Substitutions in a minibinder against a DUF2017 domain protein

A tryptophan on one of the target's helices was the most distinctive residue of this site, a broad aromatic side chain with hydrophobic and charged neighbours. The target was a bacterial DUF2017 domain-containing protein, possibly just one domain of it, and the binder was a helical miniprotein of 75 residues. All structures and binding outcomes here were computed predictions, and none was measured.

Target sequence: MRIETGPTGGRDFEFAAPEAALLRQALETTLLAYQTPPVELDPMVGNVWYRQAGLREAGIRGEDAFHWVEGLHEVRLERERLGRRWMKTLPLVGQAGRWFLPKEEVEAFVATLNDHRLRRAAEFDLGEGDLEVRAMEKSKGDKRVALVEIHFLAWMIELILQE

Starting binder: MATVKQQAKEVLREQINEAFDSADNGEGTLDELIHLFAALNAVKKLPEDDDDEEAEEAVESGDPEAIVKAAEKAL

Structure prediction before any mutation:
């Protein structure tokens, strides 16, 4: 894919059809997870997105812990609303195309891509060792798909943040 | 003047773009992407100002495995 910064500071994307499809699938699944109440999420994902284990270790409990998690969830629900618009404007499944991201949405989009990477990594308990060539080559099934998603979105974020 | 690290990144990005453009078979594309992204991740660990002749030769070959081996050796 190519990503260029426009005159207004927005981002102009050029997607091949498989790139747009991979992004659409990543957004769809992560936006669905944003709608899921934090207590109903996979505990591994909840610990990373909402820092639930960290709050317990710091002795943050009861009402204070609830408000912390609720505040982080509200931020994600705002991104979910933006993400519905992104999904409507992306190239259709099986089509290459151009896509525009306004400057004011860049931060939220990058945060959503990072949340997907964190979610997929948490679902498979991935560490740095799992990103090594040999470990990635041995990966199978959905873990292999998750590794491709993680690296593809990292590549996209790097291109978005380059001027 | 691009560094060896920057040249390696550009070669791999072009190959990733070609892999996505030629995605006639999703299974073949997934395996190819795994190798290319693994190579790109290894290259990101290279020093910014690298004089390594083996790394330069690996980049010129365009072979992702050679590039990964050169990157791992520089670490």
């Amino acid at each position: 894919m190519r990503i260029e910064t426009g005159p207004t500071g927005g981002r102009d994307f050029e997607f091949a059809a498989p790139e747009a499809a991979l992004l659409r699938q990543a957004l769809e699944t992560t936006l669905l997870a944003y709608q899921t109440p934090p207590v109903e999420l996979d505990p591994m994902v909840g610990n990373v997105w909402y820092r639930q284990a960290g709050l317990r270790e710091a002795g943050i409990r009861g009402e204070d812990a609830f408000h912390w998690v609720e505040g982080l969830h509200e931020v994600r629900l705002e991104r979910e609303r933006l993400g519905r618009r992104w999904m409507k404007t992306l190239p259709l499944v099986g089509q290459a195309g151009r896509w525009f991201l306004p400057k004011e949405e860049v931060e939220a989009f990058v945060a959503t891509l990072n949340d997907h990477r964190l979610r997929r990594a948490a679902e498979f308990d991935l560490g740095e060792g799992d990103l090594e060539v040999r470990a990635m080559e041995k990966s199978k099934g959905d873990k292999r798909v998750a590794l491709v998603e993680i690296h593809f979105l990292a590549w996209m974020i790097e291109l978005i943040l380059q001027e | 003047m691009a560094t060896v690290k920057q040249q390696a990144k550009e070669v791999l990005r072009e190959q990733i773009n070609e892999a996505f453009d030629s995605a006639d078979n999703g299974e073949g594309t997934l395996d190819e992407l795994i190798h290319l992204f693994a190579a790109l991740n290894a290259v990101k660990k290279l020093p910014e100002d690298d004089d390594d002749e083996e790394a330069e030769e690996a980049v010129e070959s365009g072979d992702p495995e050679a590039i990964v081996k050169a990157a791992e050796k520089a670490l």

That tryptophan was target Trp155. Each variant carried two substitutions and was compared with its parent, the best design up to that point.

The first variant made Asn17Trp and Ala23Phe in binder helix 1. Asn17 had hydrogen bonded to the backbone of target Met1 and rested against Trp155, while Ala23 touched target Pro18. The predicted interface was worse than the parent's. No reliable bound arrangement emerged. Two large rings may have been too much for these positions, though neither could be blamed alone.

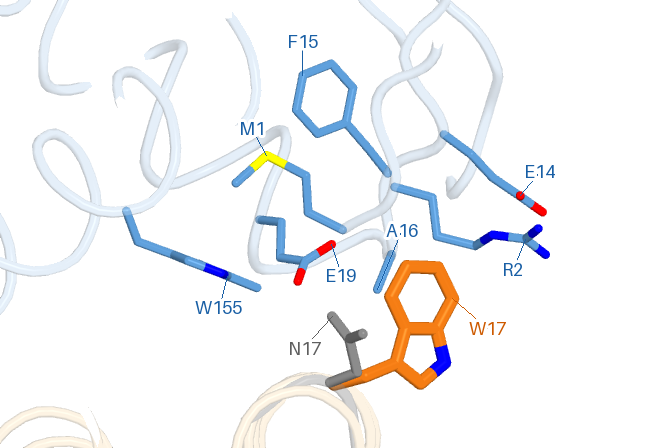
Asn17Trp near target Met1, Glu19 and Trp155, with the old side chain in gray, the new one in orange and target residues in blue. These views use one predicted model apiece and draw its polar contacts as dashes; the discussion ignores those that don't recur across predictions.

Next came Asp21Leu in helix 1 and Ile34Lys in helix 2. Asp21 had only grazed target Ala16, whereas Ile34 sat against target Met136, Arg144 and Val148. When it came to this pair, predicted binding got worse. The binder could not be placed with confidence, plausibly because lysine brought a positive charge into a partly hydrophobic patch beside an arginine.

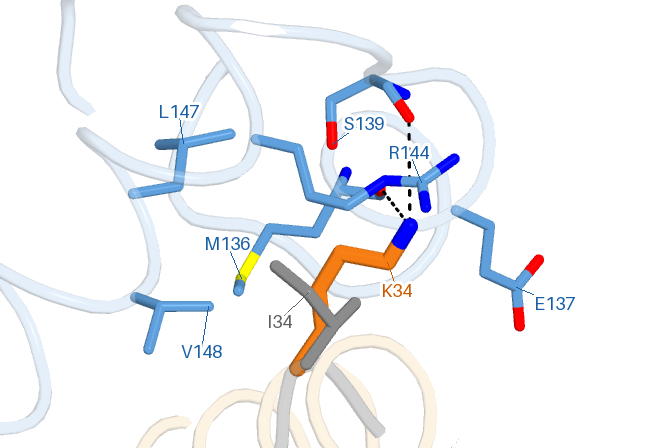
Ile34Lys with target Met136, Arg144 and Val148.

Phe20Val was then paired with Ile34Arg, again replacing the isoleucine on that patch. Phe20, in helix 1, had nestled among target Pro18, Glu19, Leu22, Phe152 and Trp155. If these substitutions were made, binding would be expected to suffer. There was no dependable complex to inspect, but valine probably left the ring's space underfilled, and arginine posed the same charge problem as lysine.

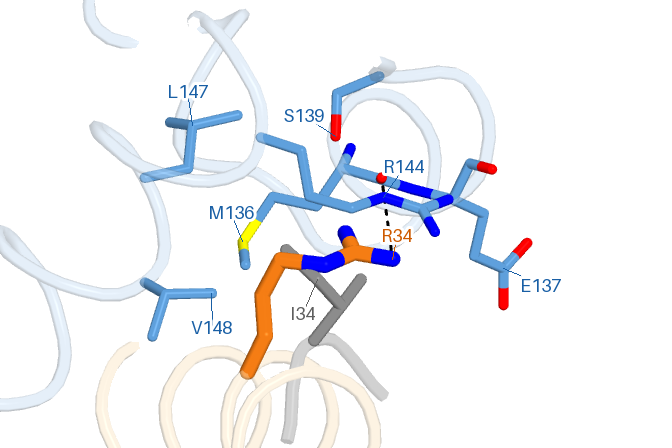
Ile34Arg beside target Met136, Glu137 and Arg144.

Arg13Asn in helix 1 came with Val68Ile in helix 4. Arg13 had formed a salt bridge with target Glu158, and Val68 touched target Val133. The modelled interface was far better than the parent's, and this variant became the new parent. Asn13 hydrogen bonded to target Trp155, Ile68 stayed on target Val133, and binder Glu65 gained a salt bridge to target Arg134. A short amide may have suited the tryptophan's edge while the larger isoleucine helped seat helix 4, but their shares could not be separated.

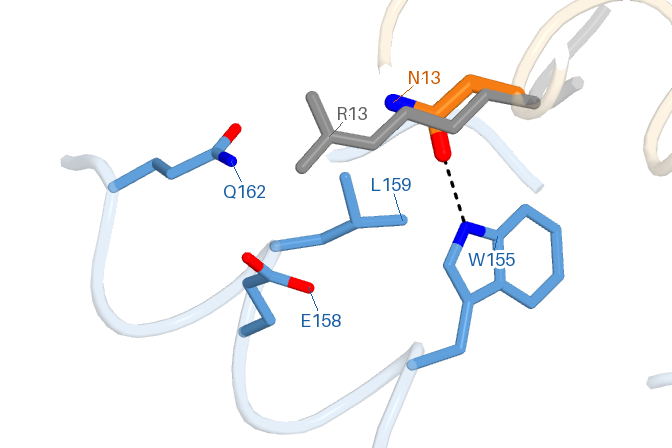
Arg13Asn with target Trp155 and Glu158.

The next variant combined Ala42Leu in helix 2 with Glu65Ile in helix 4. Ala42 had no consistent contact, while Glu65 paired with target Arg134 but also lay near the like charge of target Glu137. As for predicted binding, it stayed about where it was, and the parent was kept. Neither new residue held a contact, although binder His35 now leaned on target Glu137. Losing an attraction and a repulsion together may have roughly cancelled out.

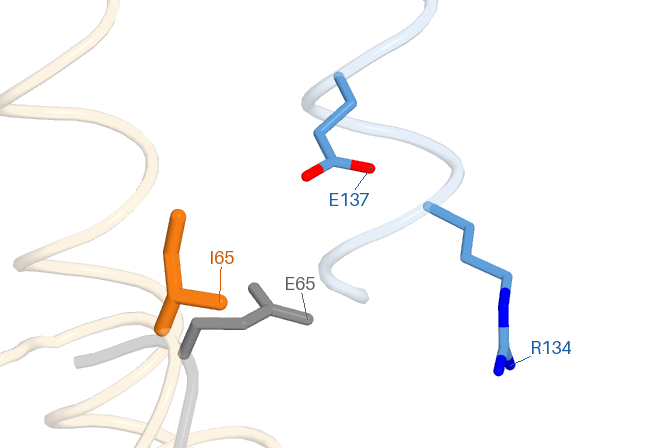
Glu65Ile with target Arg134 and Glu137.

Leu30Phe and Phe37Met both fell in helix 2. Leu30 had lain against target Arg144 and Val148, and Phe37 against target His151, Phe152 and Trp155. With these changes, binding would be expected to weaken severely. The prediction settled on no trustworthy arrangement. Flexible methionine may have been a poor substitute for a flat ring among aromatic neighbours, though extra bulk at binder position 30 could also have contributed.

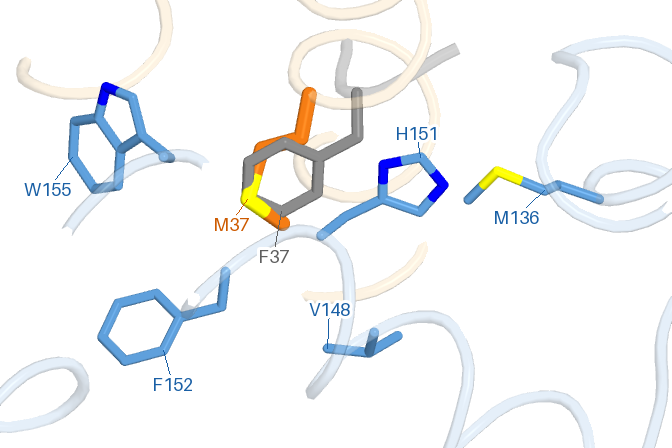
Phe37Met among target His151, Phe152 and Trp155.

Glu65Gln and Glu72Pro replaced two helix 4 glutamates that each formed a salt bridge with target Arg134. The computed interface was worse than the parent's. Neither replacement kept a steady hold on the target. The likely cost was leaving that arginine without either acidic partner, and proline may also have disturbed the end of the helix.

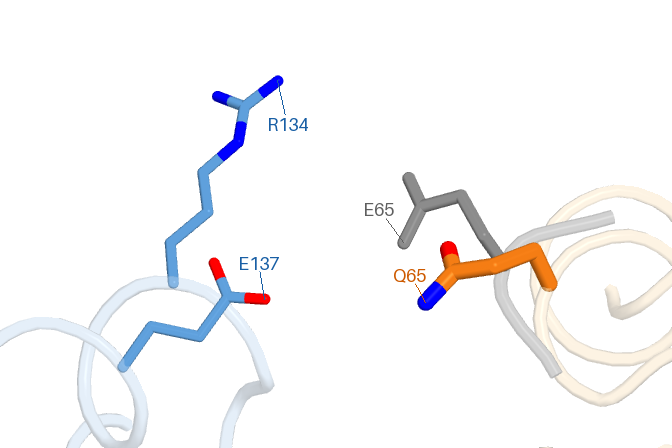
Glu65Gln near target Arg134 and Glu137.

Phe20Tyr was tried with Ile34Arg. Phe20 had occupied the pocket around target Leu22 and Phe152, and Ile34 in this parent touched target Met136, Glu137, Arg144 and Val148. Here, predicted binding got much worse. No credible complex formed in the model. Burying tyrosine's hydroxyl could have been costly, but the accompanying arginine prevented a separate verdict on it.

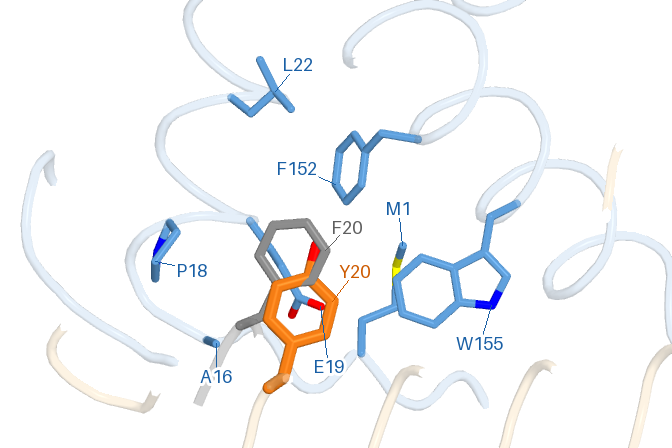
Phe20Tyr among target Pro18, Glu19, Leu22, Phe152 and Trp155.

Ile34Val shortened that same isoleucine, while Asn41Gln lengthened a helix 2 residue that had hydrogen bonded to target His151. If both were made, binding would be expected to improve, and both were carried forward. Val34 kept target Met136, Glu137 and Arg144 but no longer reached Val148. Gln41 lay against target His151, and binder Ala38 gained contact with target Glu137. A smaller hydrophobic residue perhaps let the helix settle more comfortably, although the glutamine could equally have been responsible.

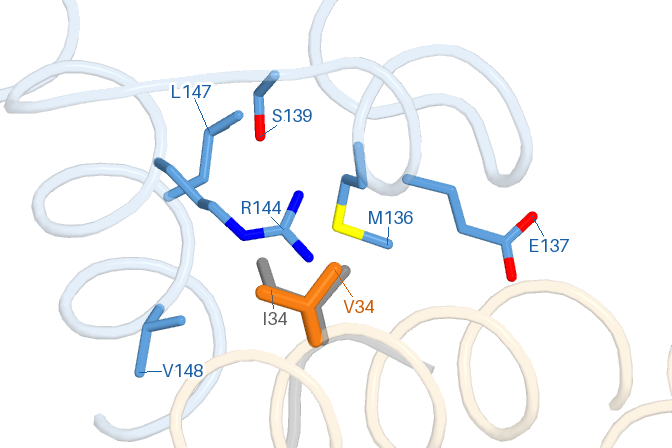
Ile34Val with target Met136, Glu137, Arg144 and Val148.

Asp31Glu in helix 2 was combined with Glu65Ser. The old residues had formed salt bridges with target Arg144 and Arg134, respectively. The predicted interface fell below the parent's. Glu31 only brushed its arginine, Ser65 made no lasting contact, and binder Val34 and Ala38 both lost target Glu137. Since an earlier variant had tolerated losing Glu65, the longer acid at position 31 was a reasonable suspect: keeping a charge does not guarantee keeping a salt bridge's geometry.

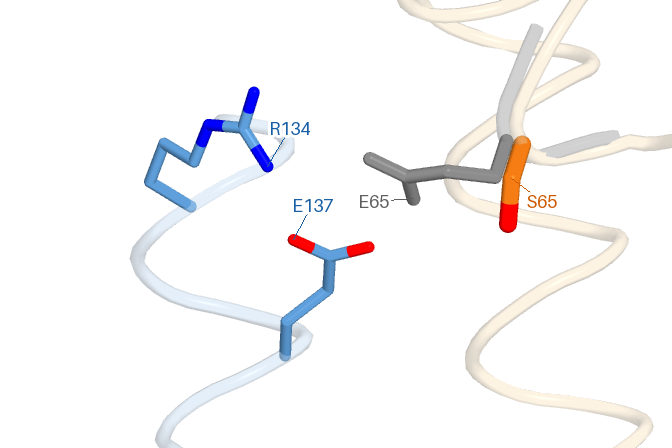
Glu65Ser beside target Arg134 and Glu137.

Val34Trp and Ala38Ile enlarged neighbours one turn apart on helix 2. Both had touched target Glu137, with Val34 also meeting target Met136 and Arg144. When it came to these two, modelled binding got much worse. Trp34 reached as far as target Leu147, Val148 and His151, and Ile38 added target Val133 and Met136. However, the binder lost its Leu30 contact with target Arg144, its His35 hydrogen bond to target Glu137 and its Ile68 contact with target Val133. The added bulk seemed to buy local contact by prying other parts away.

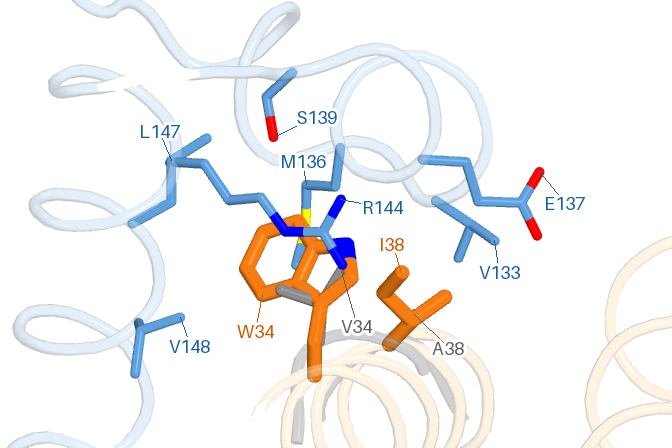
Val34Trp and Ala38Ile with target Val133, Met136, Glu137, Arg144 and Val148.

Lys44Leu in helix 2 came with Glu72Gln. Lys44 by now scarcely reached target Glu158, while Glu72 held a salt bridge to target Arg134. Were these made, binding would be predicted to suffer badly. Leu44 rested on target Glu158, but Gln72 merely skimmed target Val133 and Arg134, and helix 2 lost contacts with target Arg144 and Glu137. As with the proline variant, losing the charge at binder position 72 was a plausible cause, though leucine was also an unpromising partner for an acid.

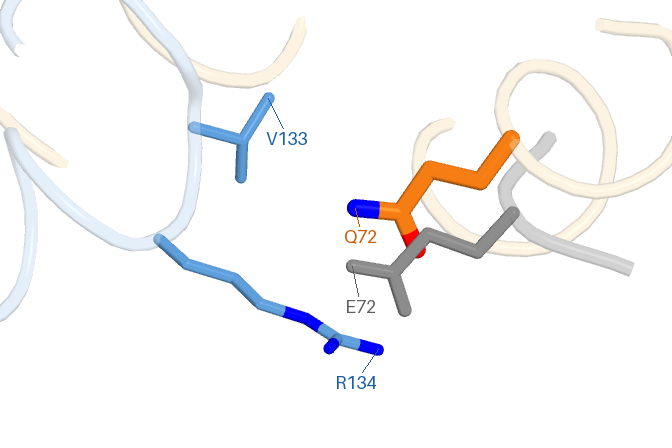
Glu72Gln with target Val133 and Arg134.

Asp31Lys and Phe37Ala changed the binder's partner for target Arg144 and its ring against target His151, Phe152 and Trp155. The computed interface was far worse than the parent's. The binder's position was left uncertain. Either change could have explained it, since one set a positive charge opposite arginine and the other stripped away aromatic packing.

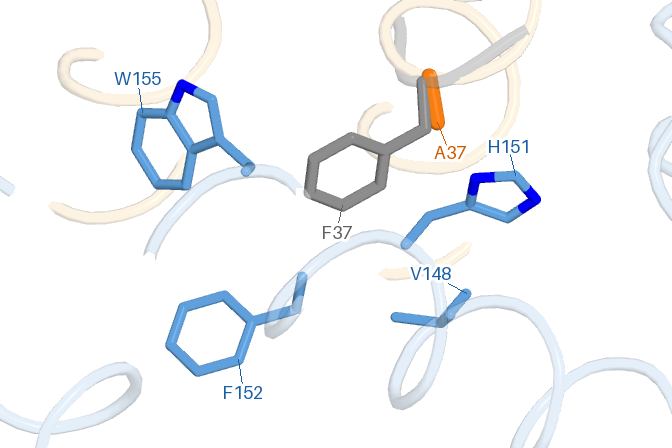
Phe37Ala, laid onto the parent's pose, with target His151, Phe152 and Trp155.

Ile16Tyr in helix 1 was paired with Phe37Leu, replacing two residues that both touched target Trp155. For this pair, predicted binding got worse. Tyr16 instead met target Met1 and Phe152 and hydrogen bonded to Glu19, while Leu37 kept only target His151 and Phe152. Binder Phe20 also lost the tryptophan, and binder Leu30 lost its contacts. Binder Lys9 and Asn13 now lay against the tryptophan, but apparently could not replace its hydrophobic covering.

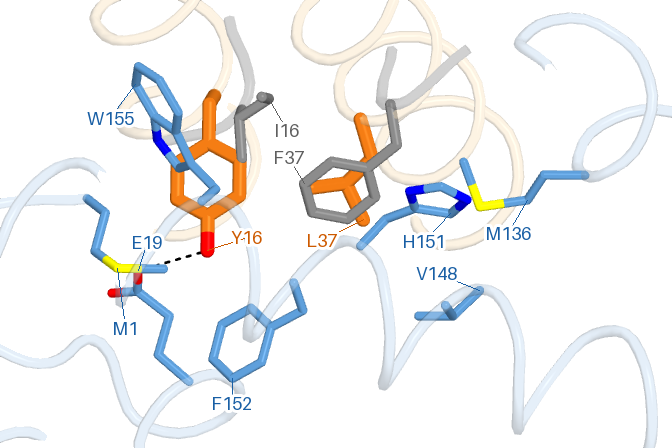
Phe37Leu and Ile16Tyr with target Met1, Glu19, His151, Phe152 and Trp155.

Phe20Met and Asp21Gly altered helix 1 where it filled the pocket by target Leu22 and grazed target Ala16. If these were made, binding would be expected to weaken. Met20 retained target Glu19 and Phe152 but lost Pro18, Leu22 and Trp155, and Gly21 remained peripheral. Methionine probably filled the pocket less completely, and glycine may have loosened the helix.

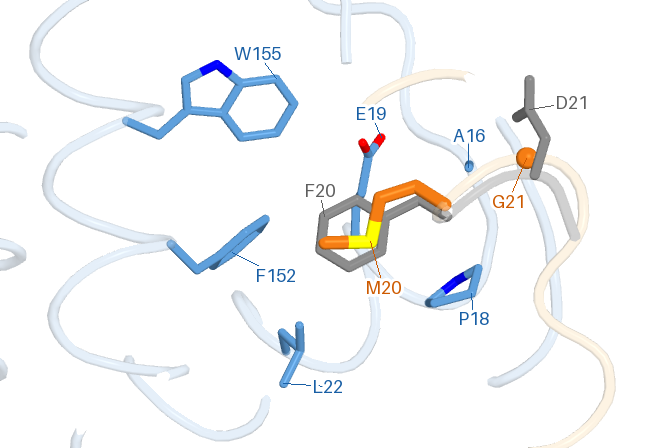
Phe20Met and Asp21Gly with target Ala16, Pro18, Glu19, Leu22, Phe152 and Trp155.

Phe37Arg and Lys44Asn replaced the ring facing the target's aromatic cluster and the lysine lightly touching target Glu158. The predicted interface was far poorer than the parent's. No convincing bound position was found. A charge in that cluster was the likelier problem, consistent with the setbacks in every other variant lacking binder Phe37.

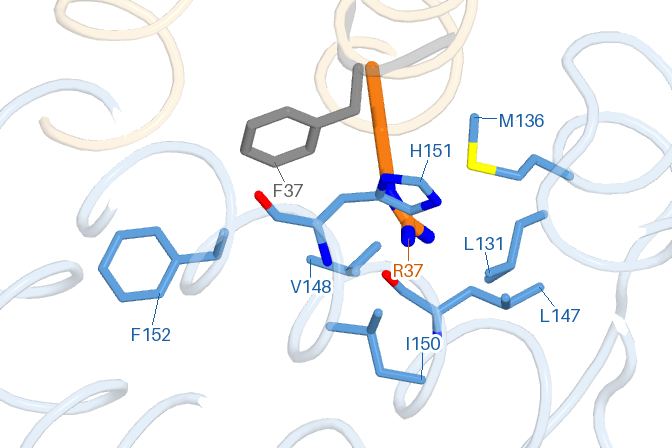
Phe37Arg, laid onto the parent's pose, with target Met136, Val148, His151 and Phe152.

Leu30Glu and Lys45Leu lay toward opposite ends of helix 2. Leu30 had rested on target Arg144 and Val148, and Lys45 formed a salt bridge with target Glu132. When it came to this variant, predicted binding got better, and it replaced the parent. Glu30 only just reached target Arg144, as Leu45 did target Val133, so their own contacts explained little. Elsewhere, binder Gln41 traded target His151 for a hydrogen bond to the backbone of Leu131, and binder His35 and Ala42 settled against target Glu137 and Val133. Binder Glu65 also no longer sat close to target Glu137. A small repositioning of the binder may have supplied the gain.

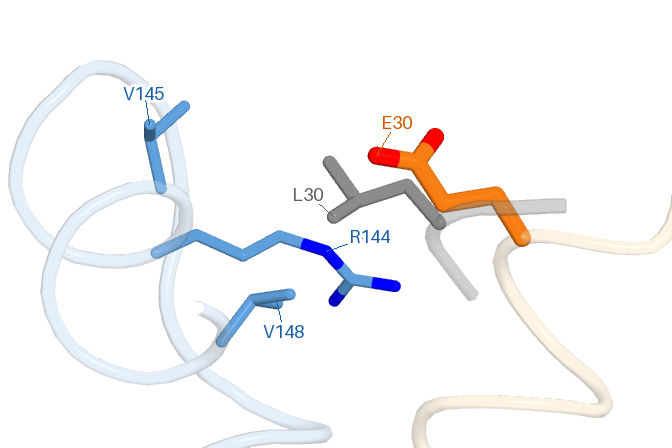
Leu30Glu with target Arg144, Val145 and Val148.

That variant was the best overall, carrying Arg13Asn, Leu30Glu, Ile34Val, Asn41Gln, Lys45Leu and Val68Ile. Its interface was modelled with confidence, and its predicted binding was far better than the starting design's.

Final binder: MATVKQQAKEVLNEQINEAFDSADNGEGTEDELVHLFAALQAVKLLPEDDDDEEAEEAVESGDPEAIIKAAEKAL

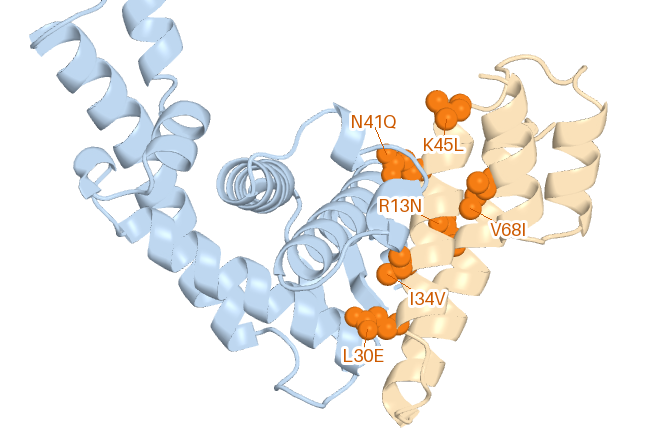
The whole final complex, with the target in pale blue, the binder in pale orange and side chains that differ from the start as orange spheres.

Taken together, the predictions favored phenylalanines at binder positions 20 and 37 against target Phe152 and Trp155, with binder Ile16 covering the tryptophan and Asn13 hydrogen bonding to it. Along helix 2 they favored compact nonpolar residues at 34 and 38, His35 beside target Glu137, and a glutamine at 41 reaching the target backbone. Around this core, the preferred binder offered Asp31 to target Arg144, Glu72 to target Arg134 and Ile68 to target Val133, while its Glu65 appeared more dispensable. Because substitutions always came in pairs, these individual preferences remained inferences. The changes to avoid, as far as the predictions went, were replacing either phenylalanine, putting a positive charge at 34, crowding 34 and 38 with large side chains, and giving up the salt bridges at 31 or 72.